# Nanobody substitutions against an archaeal BlaI/MecI/CopY regulator

The surface under study, on a BlaI/MecI/CopY family transcriptional regulator from unclassified Candidatus Bathyarchaeota, spans strands, neighbouring loops and part of a helix. It mixes exposed isoleucines with charged side chains, and the binder, a nanobody, covers it with CDR2, CDR3 and framework residues. All structures and binding outcomes here are computed predictions, not measurements.

Target: MSTSIQTLTQTKVKVLQPSEPTGRKEEYPTLSLPPNASCPDVIVELLKTDWGRKAPRTLNEIMEAMKLNALHYPKGTVSGRLADMTKKGVLRRIQTERGYGYILIKP

Starting binder: EVQLVESGGGQVETGGSLRLSCQASGSTSSIDAIAWFRQRPGKEREFVATIFSSDGVTTYGSSVKGRFTISRDNAKSTVYLQMNSLKPEDTAVYYCYANLKRGPSWGQGTQVTVSS

The predicted pose of the binder on its target:
């Protein structure tokens, strides 16, 4: 399947596979955040989404979701916040085949 | 050191219900959480639900919240997944999973097929 079949978004020709970007929404969330959201707030908002509740999300997945929302934090900052939030009981973690996955317990 | 045995899978019509069981044996006191994952055809494993041993807190994947309930029977060392209002999209192999400090333990999987 080539990119050429991504035709215009379901505008005038809806029948044959319109290029509706539905698949991208299912893969990573689009955030709606306050202008001054902190790194912990971003983590909470990501993990509250359907994407975040669909699976325990690893550090790498959380970092990619941040990047796709134009949010850039050093990996050590995100990792440290995840550890702190887990210690405080805001998050829990489960070891997965791709490393620890994080689950939001308290908003 | 921890063995997980799943049961209760099968075939059911849309709108129906099934209850999966996961019986844990061995060093069960070391289990931090029991969870269910599923793998739909052609997809990666996805999280379904978990129950934590220390406080009984539960959490659910967004696609099953409100329809599935995870619970535990301490006397039987068994965790249940009650699946209601089943949809064809719920067709998958369901895996029981134990969260251990030494690494995860997985069950063998049980097939759930929801026919339209």
């Amino acid at each position: 399947m080539s990119t050429s079949i991504q035709t215009l978004t379901q505008t005038k020709v809806k029948v044959l596979q319109p290029s509706e970007p539905t698949g991208r929404k299912e893969e990573y969330p689009t955030l709606s955040l306050p202008p001054n959201a902190s790194c912990p707030d971003v983590i909470v908002e990501l993990l509250k989404t359907d994407w975040g509740r669909k699976a325990p999300r690893t550090l790498n997945e959380i970092m990619e979701a941040m990047k796709l929302n134009a949010l850039h934090y050093p990996k050590g900052t995100v990792s440290g916040r995840l550890a702190d939030m887990t210690k405080k009981g805001v998050l829990r973690r489960i070891q997965t085949e791709r490393g620890y996955g994080y689950i939001l317990i308290k908003p | 050191e921890v063995q997980l045995v799943e049961s209760g899978g099968g075939q059911v019509e849309t709108g129906g219900s099934l209850r999966l069981s996961c019986q844990a044996s061995g060093s069960t006191s070391s289990i931090d959480a029991i969870a269910w994952f599923r793998q739909r055809p052609g997809k990666e494993r996805e999280f379904v639900a978990t129950i934590f041993s220390s406080d009984g807190v539960t959490t659910y994947g967004s696609s099953v919240k409100g329809r599935f309930t995870i619970s535990r029977d301490n006397a039987k060392s068994t965790v249940y997944l009650q699946m209601n209002s089943l949809k064809p999209e719920d067709t998958a192999v369901y895996y029981c999973y134990a969260n251990l400090k030494r690494g995860p333990s997985w069950g063998q999987g049980t097939q759930v097929t929801v026919s339209s």

Numbering is sequential along each chain, with no antibody scheme. Substitutions are always in the binder, and each mutant is built on and compared with the baseline, the best design so far.

## F52M, V57P and G103D

In CDR2, F52 lies against target R92 and V57 against target I105, while G103 in CDR3 grazes target Q95. Predicted binding after these substitutions is worse than the baseline's. No reliable pose emerges, so the cause cannot be located.

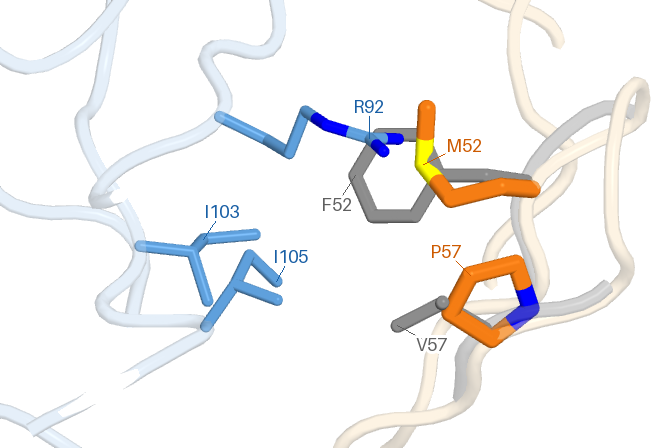
F52M and V57P on the baseline pose near target R92, I103 and I105, with old side chains gray, new ones orange and target residues blue. These views use one predicted model apiece and draw its polar contacts as dashes; the discussion ignores those that don't recur across predictions.

## D55Q, V57M, Y97N and K101H

D55 forms a salt bridge with target R92, V57 meets target I105, and K101 has no steady partner. Y97, in CDR3, rests on target I94 and Q95 and hydrogen-bonds to the latter's backbone. With these substitutions in place, modelled engagement is worse. The pose is uncertain; losing the charge pair or the tyrosine could contribute.

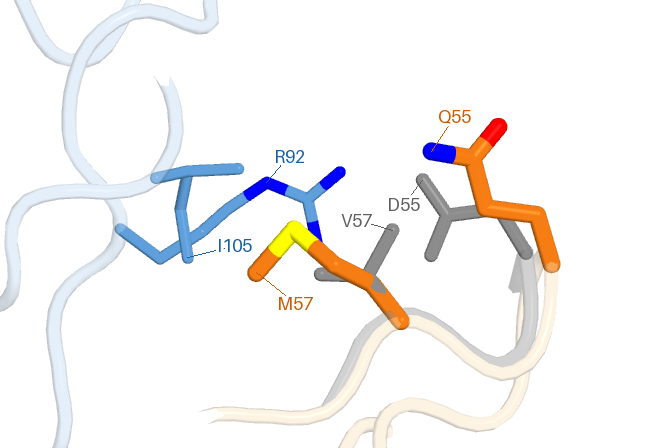
V57M and D55Q on the baseline pose near target R92 and I105.

## F52E, T59V and N99Y

F52 covers target R92, and T59 in CDR2 meets target I103. N99, in CDR3, touches target I94 and hydrogen-bonds to the backbone of R93 and Q95. Against the baseline, the computed outcome is negative. No dependable complex results, perhaps partly because tyrosine is too bulky so near the strand.

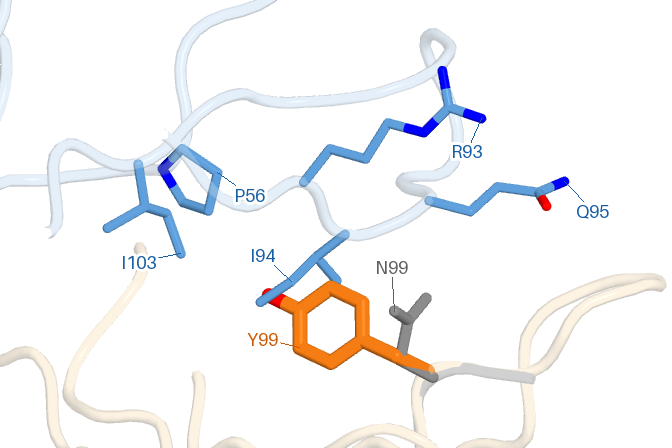
N99Y on the baseline pose near target R93, I94 and Q95.

## N99F, K101I, G103E and P104S

Within CDR3, N99 bonds to the target strand, K101 is free, G103 brushes target Q95 and P104 leans on it. If the binder acquires these substitutions, the complex is expected to be less stable. Its geometry is unresolved, though phenylalanine cannot supply asparagine's side-chain hydrogen bonds.

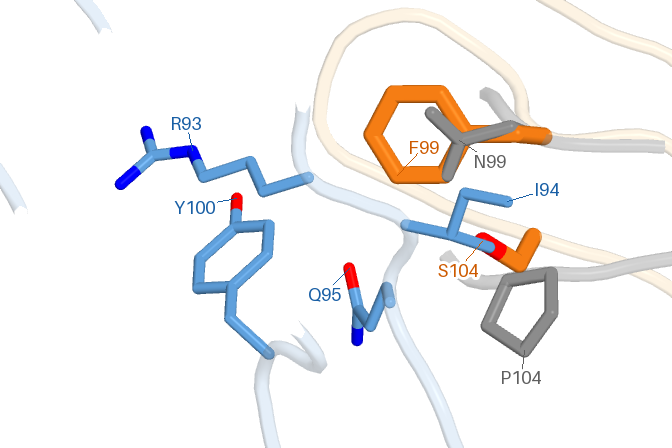
N99F and P104S on the baseline pose near target R93, I94 and Q95.

## S54N, D55N, Y97R and N99Y

S54 has no regular contact, D55 pairs with target R92, and Y97 and N99 hold the target backbone. Predicted binding is worse than the baseline's. The mutant cannot be placed reliably, and with several polar anchors altered together, none can be singled out.

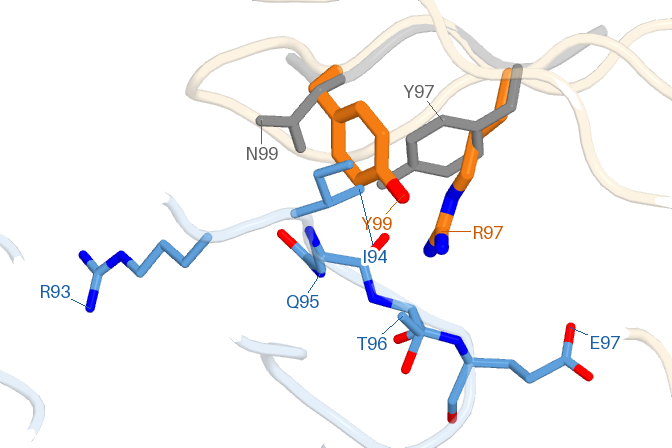
N99Y and Y97R on the baseline pose near target R93 to E97.

## T59V, N99S and G103R

T59 touches target I103, N99 bonds to the target strand, and G103 skims target Q95. With these substitutions, the target is predicted to be engaged better, and this mutant becomes the baseline.

V59 still meets target I103, S99 keeps the I94 contact and the Q95 backbone bond, and binder R103 finds no steady partner. The pose shifts: binder S62 settles against target R53, and binder P104 and W106 reach target E97, the tryptophan by a hydrogen bond. Y97 and P104 no longer lean on Q95. A small serine may let the binder reseat, but no substitution is isolated.

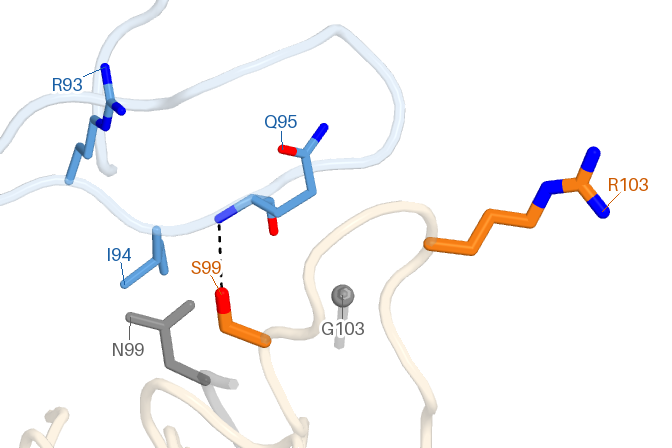
N99S and G103R near target R93, I94 and Q95.

## R102K

R102, in CDR3, only brushes target Q95. The computed outcome is essentially flat, and the baseline stays. Lysine keeps the charge and makes no lasting contact, suggesting that arginine contributes little specific here.

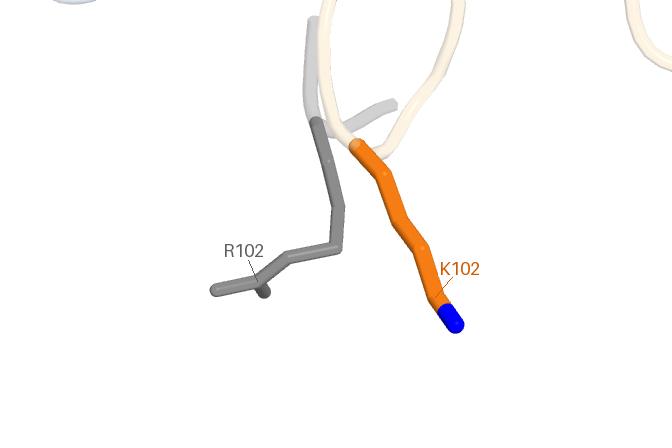
R102K, with no target residue close enough to draw.

## F52R, D55Y and R102S

F52 now rests on target R92 and I94, D55 pairs with R92, and R102 is peripheral. With these substitutions, the complex is expected to be far less stable. No trustworthy pose remains. Removing an acid and adding a positive charge beside R92 plausibly turns attraction into repulsion.

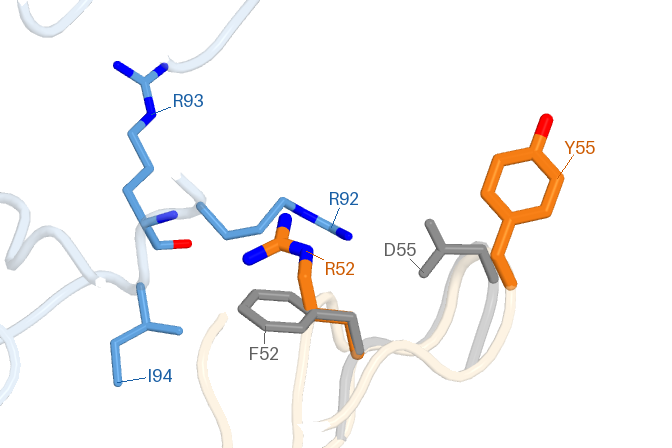
F52R and D55Y on the baseline pose near target R92, R93 and I94.

## F52I

The ring of F52 spans target R92 and I94. Predicted binding after this substitution alone is far worse than the baseline's. The binder has no well-defined placement, which suggests that hydrophobicity is insufficient: branched isoleucine offers no flat face to the arginine.

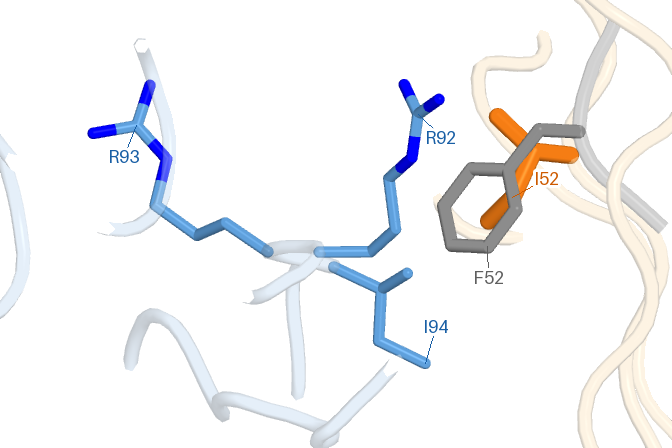
F52I near target R92, R93 and I94.

## F52M

Methionine now replaces the same ring over target R92 and I94. With it in place, modelled engagement is far worse. The pose is again undetermined. Since a flexible hydrophobic chain does no better than a branched one, the aromatic shape probably matters, perhaps through a cation–π interaction with R92.

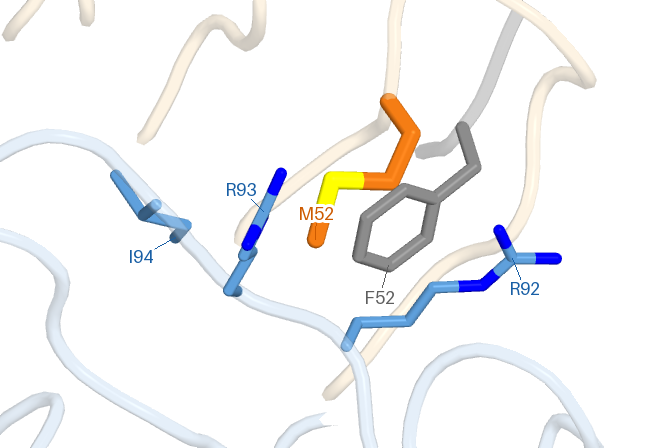
F52M near target R92, R93 and I94.

## L100F

L100, in CDR3, makes glancing contact with target Q95. The computed outcome is about level, and the baseline is retained. The pose shifts, but phenylalanine remains just as marginal, so its added surface seemingly goes unused.

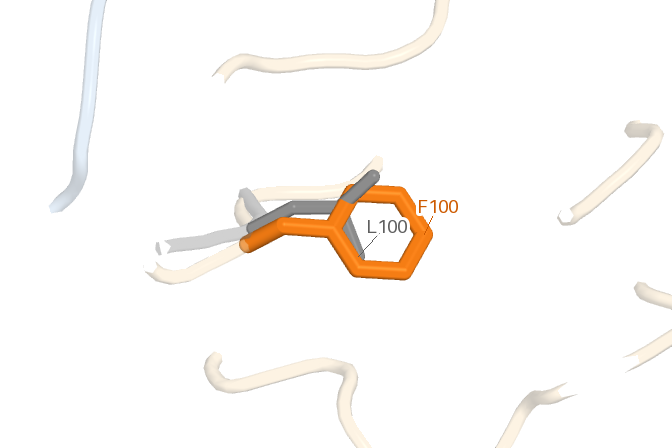
L100F, with the old binder laid onto the new pose and no target residue close enough to draw.

## F52M, Y97K and L100I

F52 covers target R92 and I94, Y97 bonds to the backbone of target Q95, and L100 skirts that residue. If all are replaced, the complex is expected to be far less stable. No credible pose emerges. F52M alone suffices for such a loss, leaving the other effects unknown.

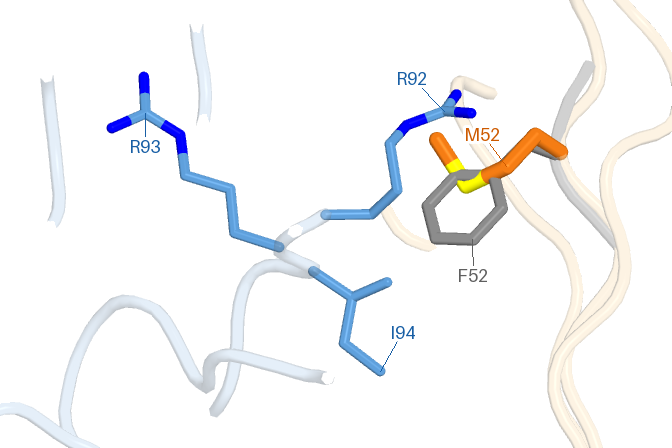
F52M on the baseline pose near target R92, R93 and I94.

## P104W

P104 sits against target T96 and E97, in the loop following the strand. Predicted binding after P104W is better, and the mutant becomes the baseline. In a shifted pose, tryptophan keeps these contacts and also reaches target Q95. Its broad ring probably covers surface that proline cannot.

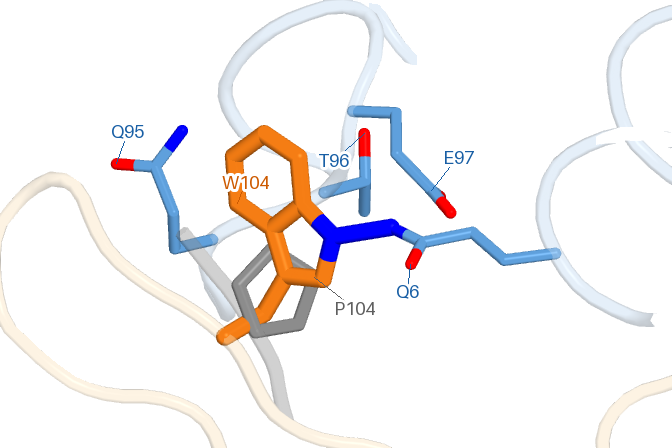
P104W near target Q95, T96 and E97, with the old binder laid onto the new pose.

## D32E, V57A and V59T

D32 in CDR1 has no steady contact, V57 now leans on target R92, and V59 on target I103. With these substitutions, predicted engagement is worse. The pose moves, E32 stays free, T59 still meets I103, and A57 scarcely reaches R92. Reduced packing at position 57 is a plausible, unisolated cause.

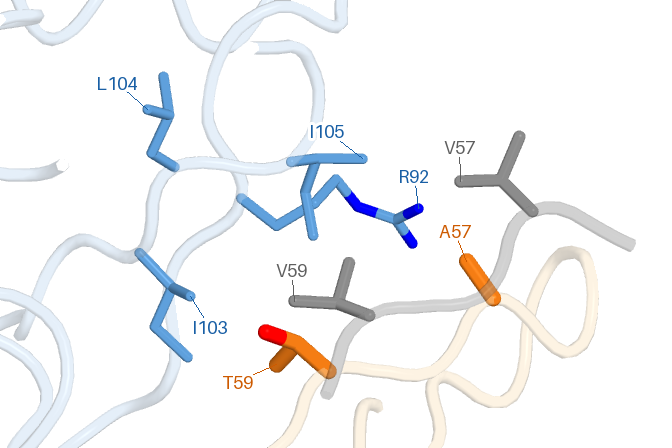
V59T and V57A near target R92, I103 and I105.

## I34A, S54G, V59T and W104K

I34 in CDR1 has no regular target contact, S54 grazes target R92, V59 meets target I103, and W104 covers target Q95 to E97. The computed outcome is strongly negative. No pose is dependable. Losing the tryptophan may contribute, as may shrinking I34, a position usually buried in the nanobody fold.

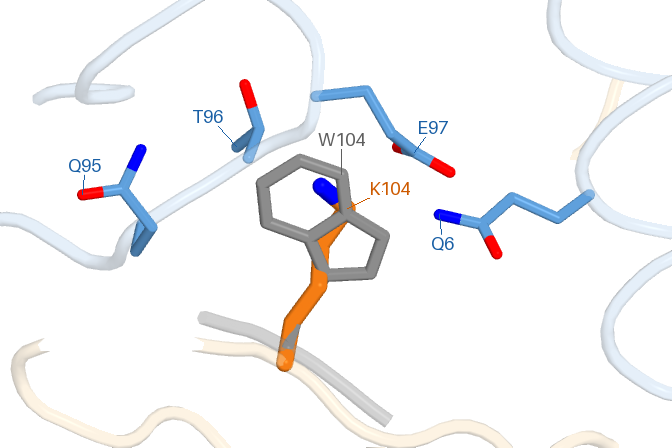
W104K on the baseline pose near target Q95, T96 and E97.

## A33P, F52R, S54E and L100Y

A33, S54 and L100 lightly touch target I94, R92 and Q95 respectively, while F52 lies on R92 and I94. With these substitutions, the complex is expected to be far less stable. Its structure is uncertain, but the result matches the losses accompanying every replacement of F52.

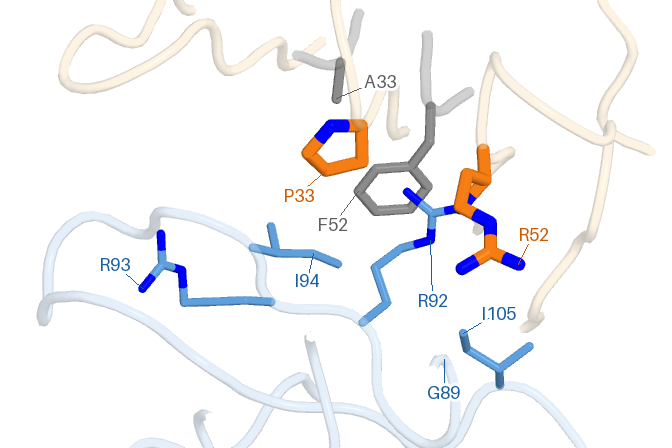
F52R and A33P near target R92, R93 and I94.

## T50I, S54E, V59T and R102K

T50 in CDR2 only just reaches target I94 and I103, S54 brushes target R92, V59 meets target I103, and R102 has a backbone hydrogen bond with target Q95. Predicted binding after these substitutions is far better, making this the baseline.

I50 nestles against both isoleucines, and T59 hydrogen-bonds to target R53 while touching I105. E54 has no steady partner, and K102 only skims Q95. In the framework, F47 trades target P56 for I103, and Y60 gains a backbone hydrogen bond with R53. Filling the hydrophobic patch with I50 is an attractive explanation, since V59T and S54E also occur in poorer mutants and R102K was neutral earlier, but T50I is never tested alone.

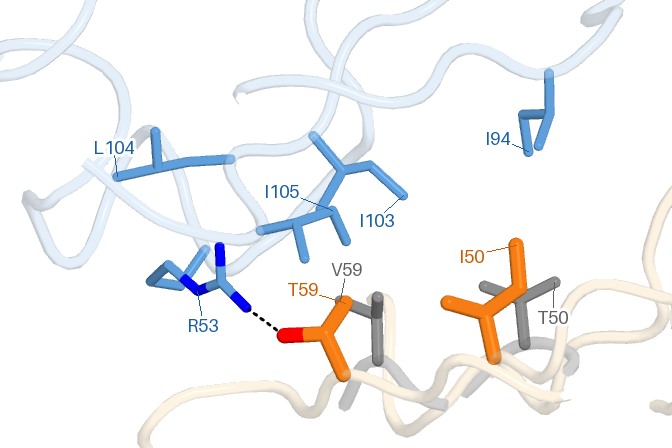
V59T and T50I near target R53, I94, I103 and I105.

## The resulting design

This last mutant is the best overall and is predicted to bind far better than the start. It carries T50I, S54E, N99S, R102K, G103R and P104W, with position 59 restored to threonine.

Final binder: EVQLVESGGGQVETGGSLRLSCQASGSTSSIDAIAWFRQRPGKEREFVAIIFSEDGVTTYGSSVKGRFTISRDNAKSTVYLQMNSLKPEDTAVYYCYASLKKRWSWGQGTQVTVSS

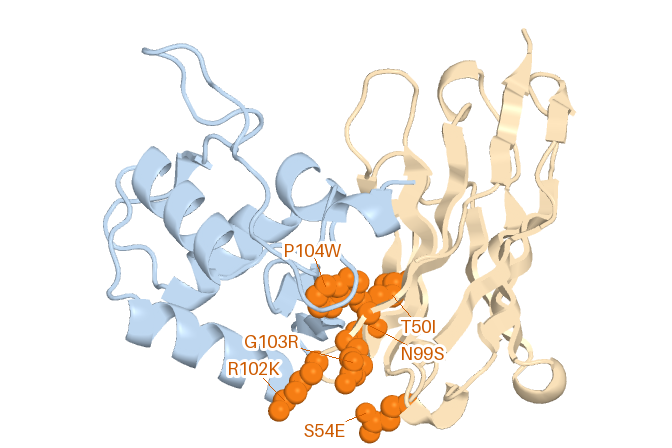
The final complex, with the target pale blue, the binder pale orange and side chains differing from the start as orange spheres.

## What the target wants from a binder

The predictions favor hydrophobic cover for target I94 and I103, here from binder I50 and F47, and an aromatic F52 across target R92 and I94, flanked by acidic D55 and aliphatic V57. Along the strand, they favor Y97 and a small polar residue at binder position 99, both bonding to the target Q95 backbone, with a broad W104 over target Q95 to E97. On the helical side, binder T59, Y60 and S62 supply hydrogen bonds to target R53 and D50.

Single substitutions most clearly support keeping F52 and installing W104, while binder positions 100 and 102 tolerate conservative changes. The predictions argue against aliphatic replacements for F52 and, less decisively because the changes came in groups, against charge at 52, bulky rings at 99, and loss of D55, V57 or Y97.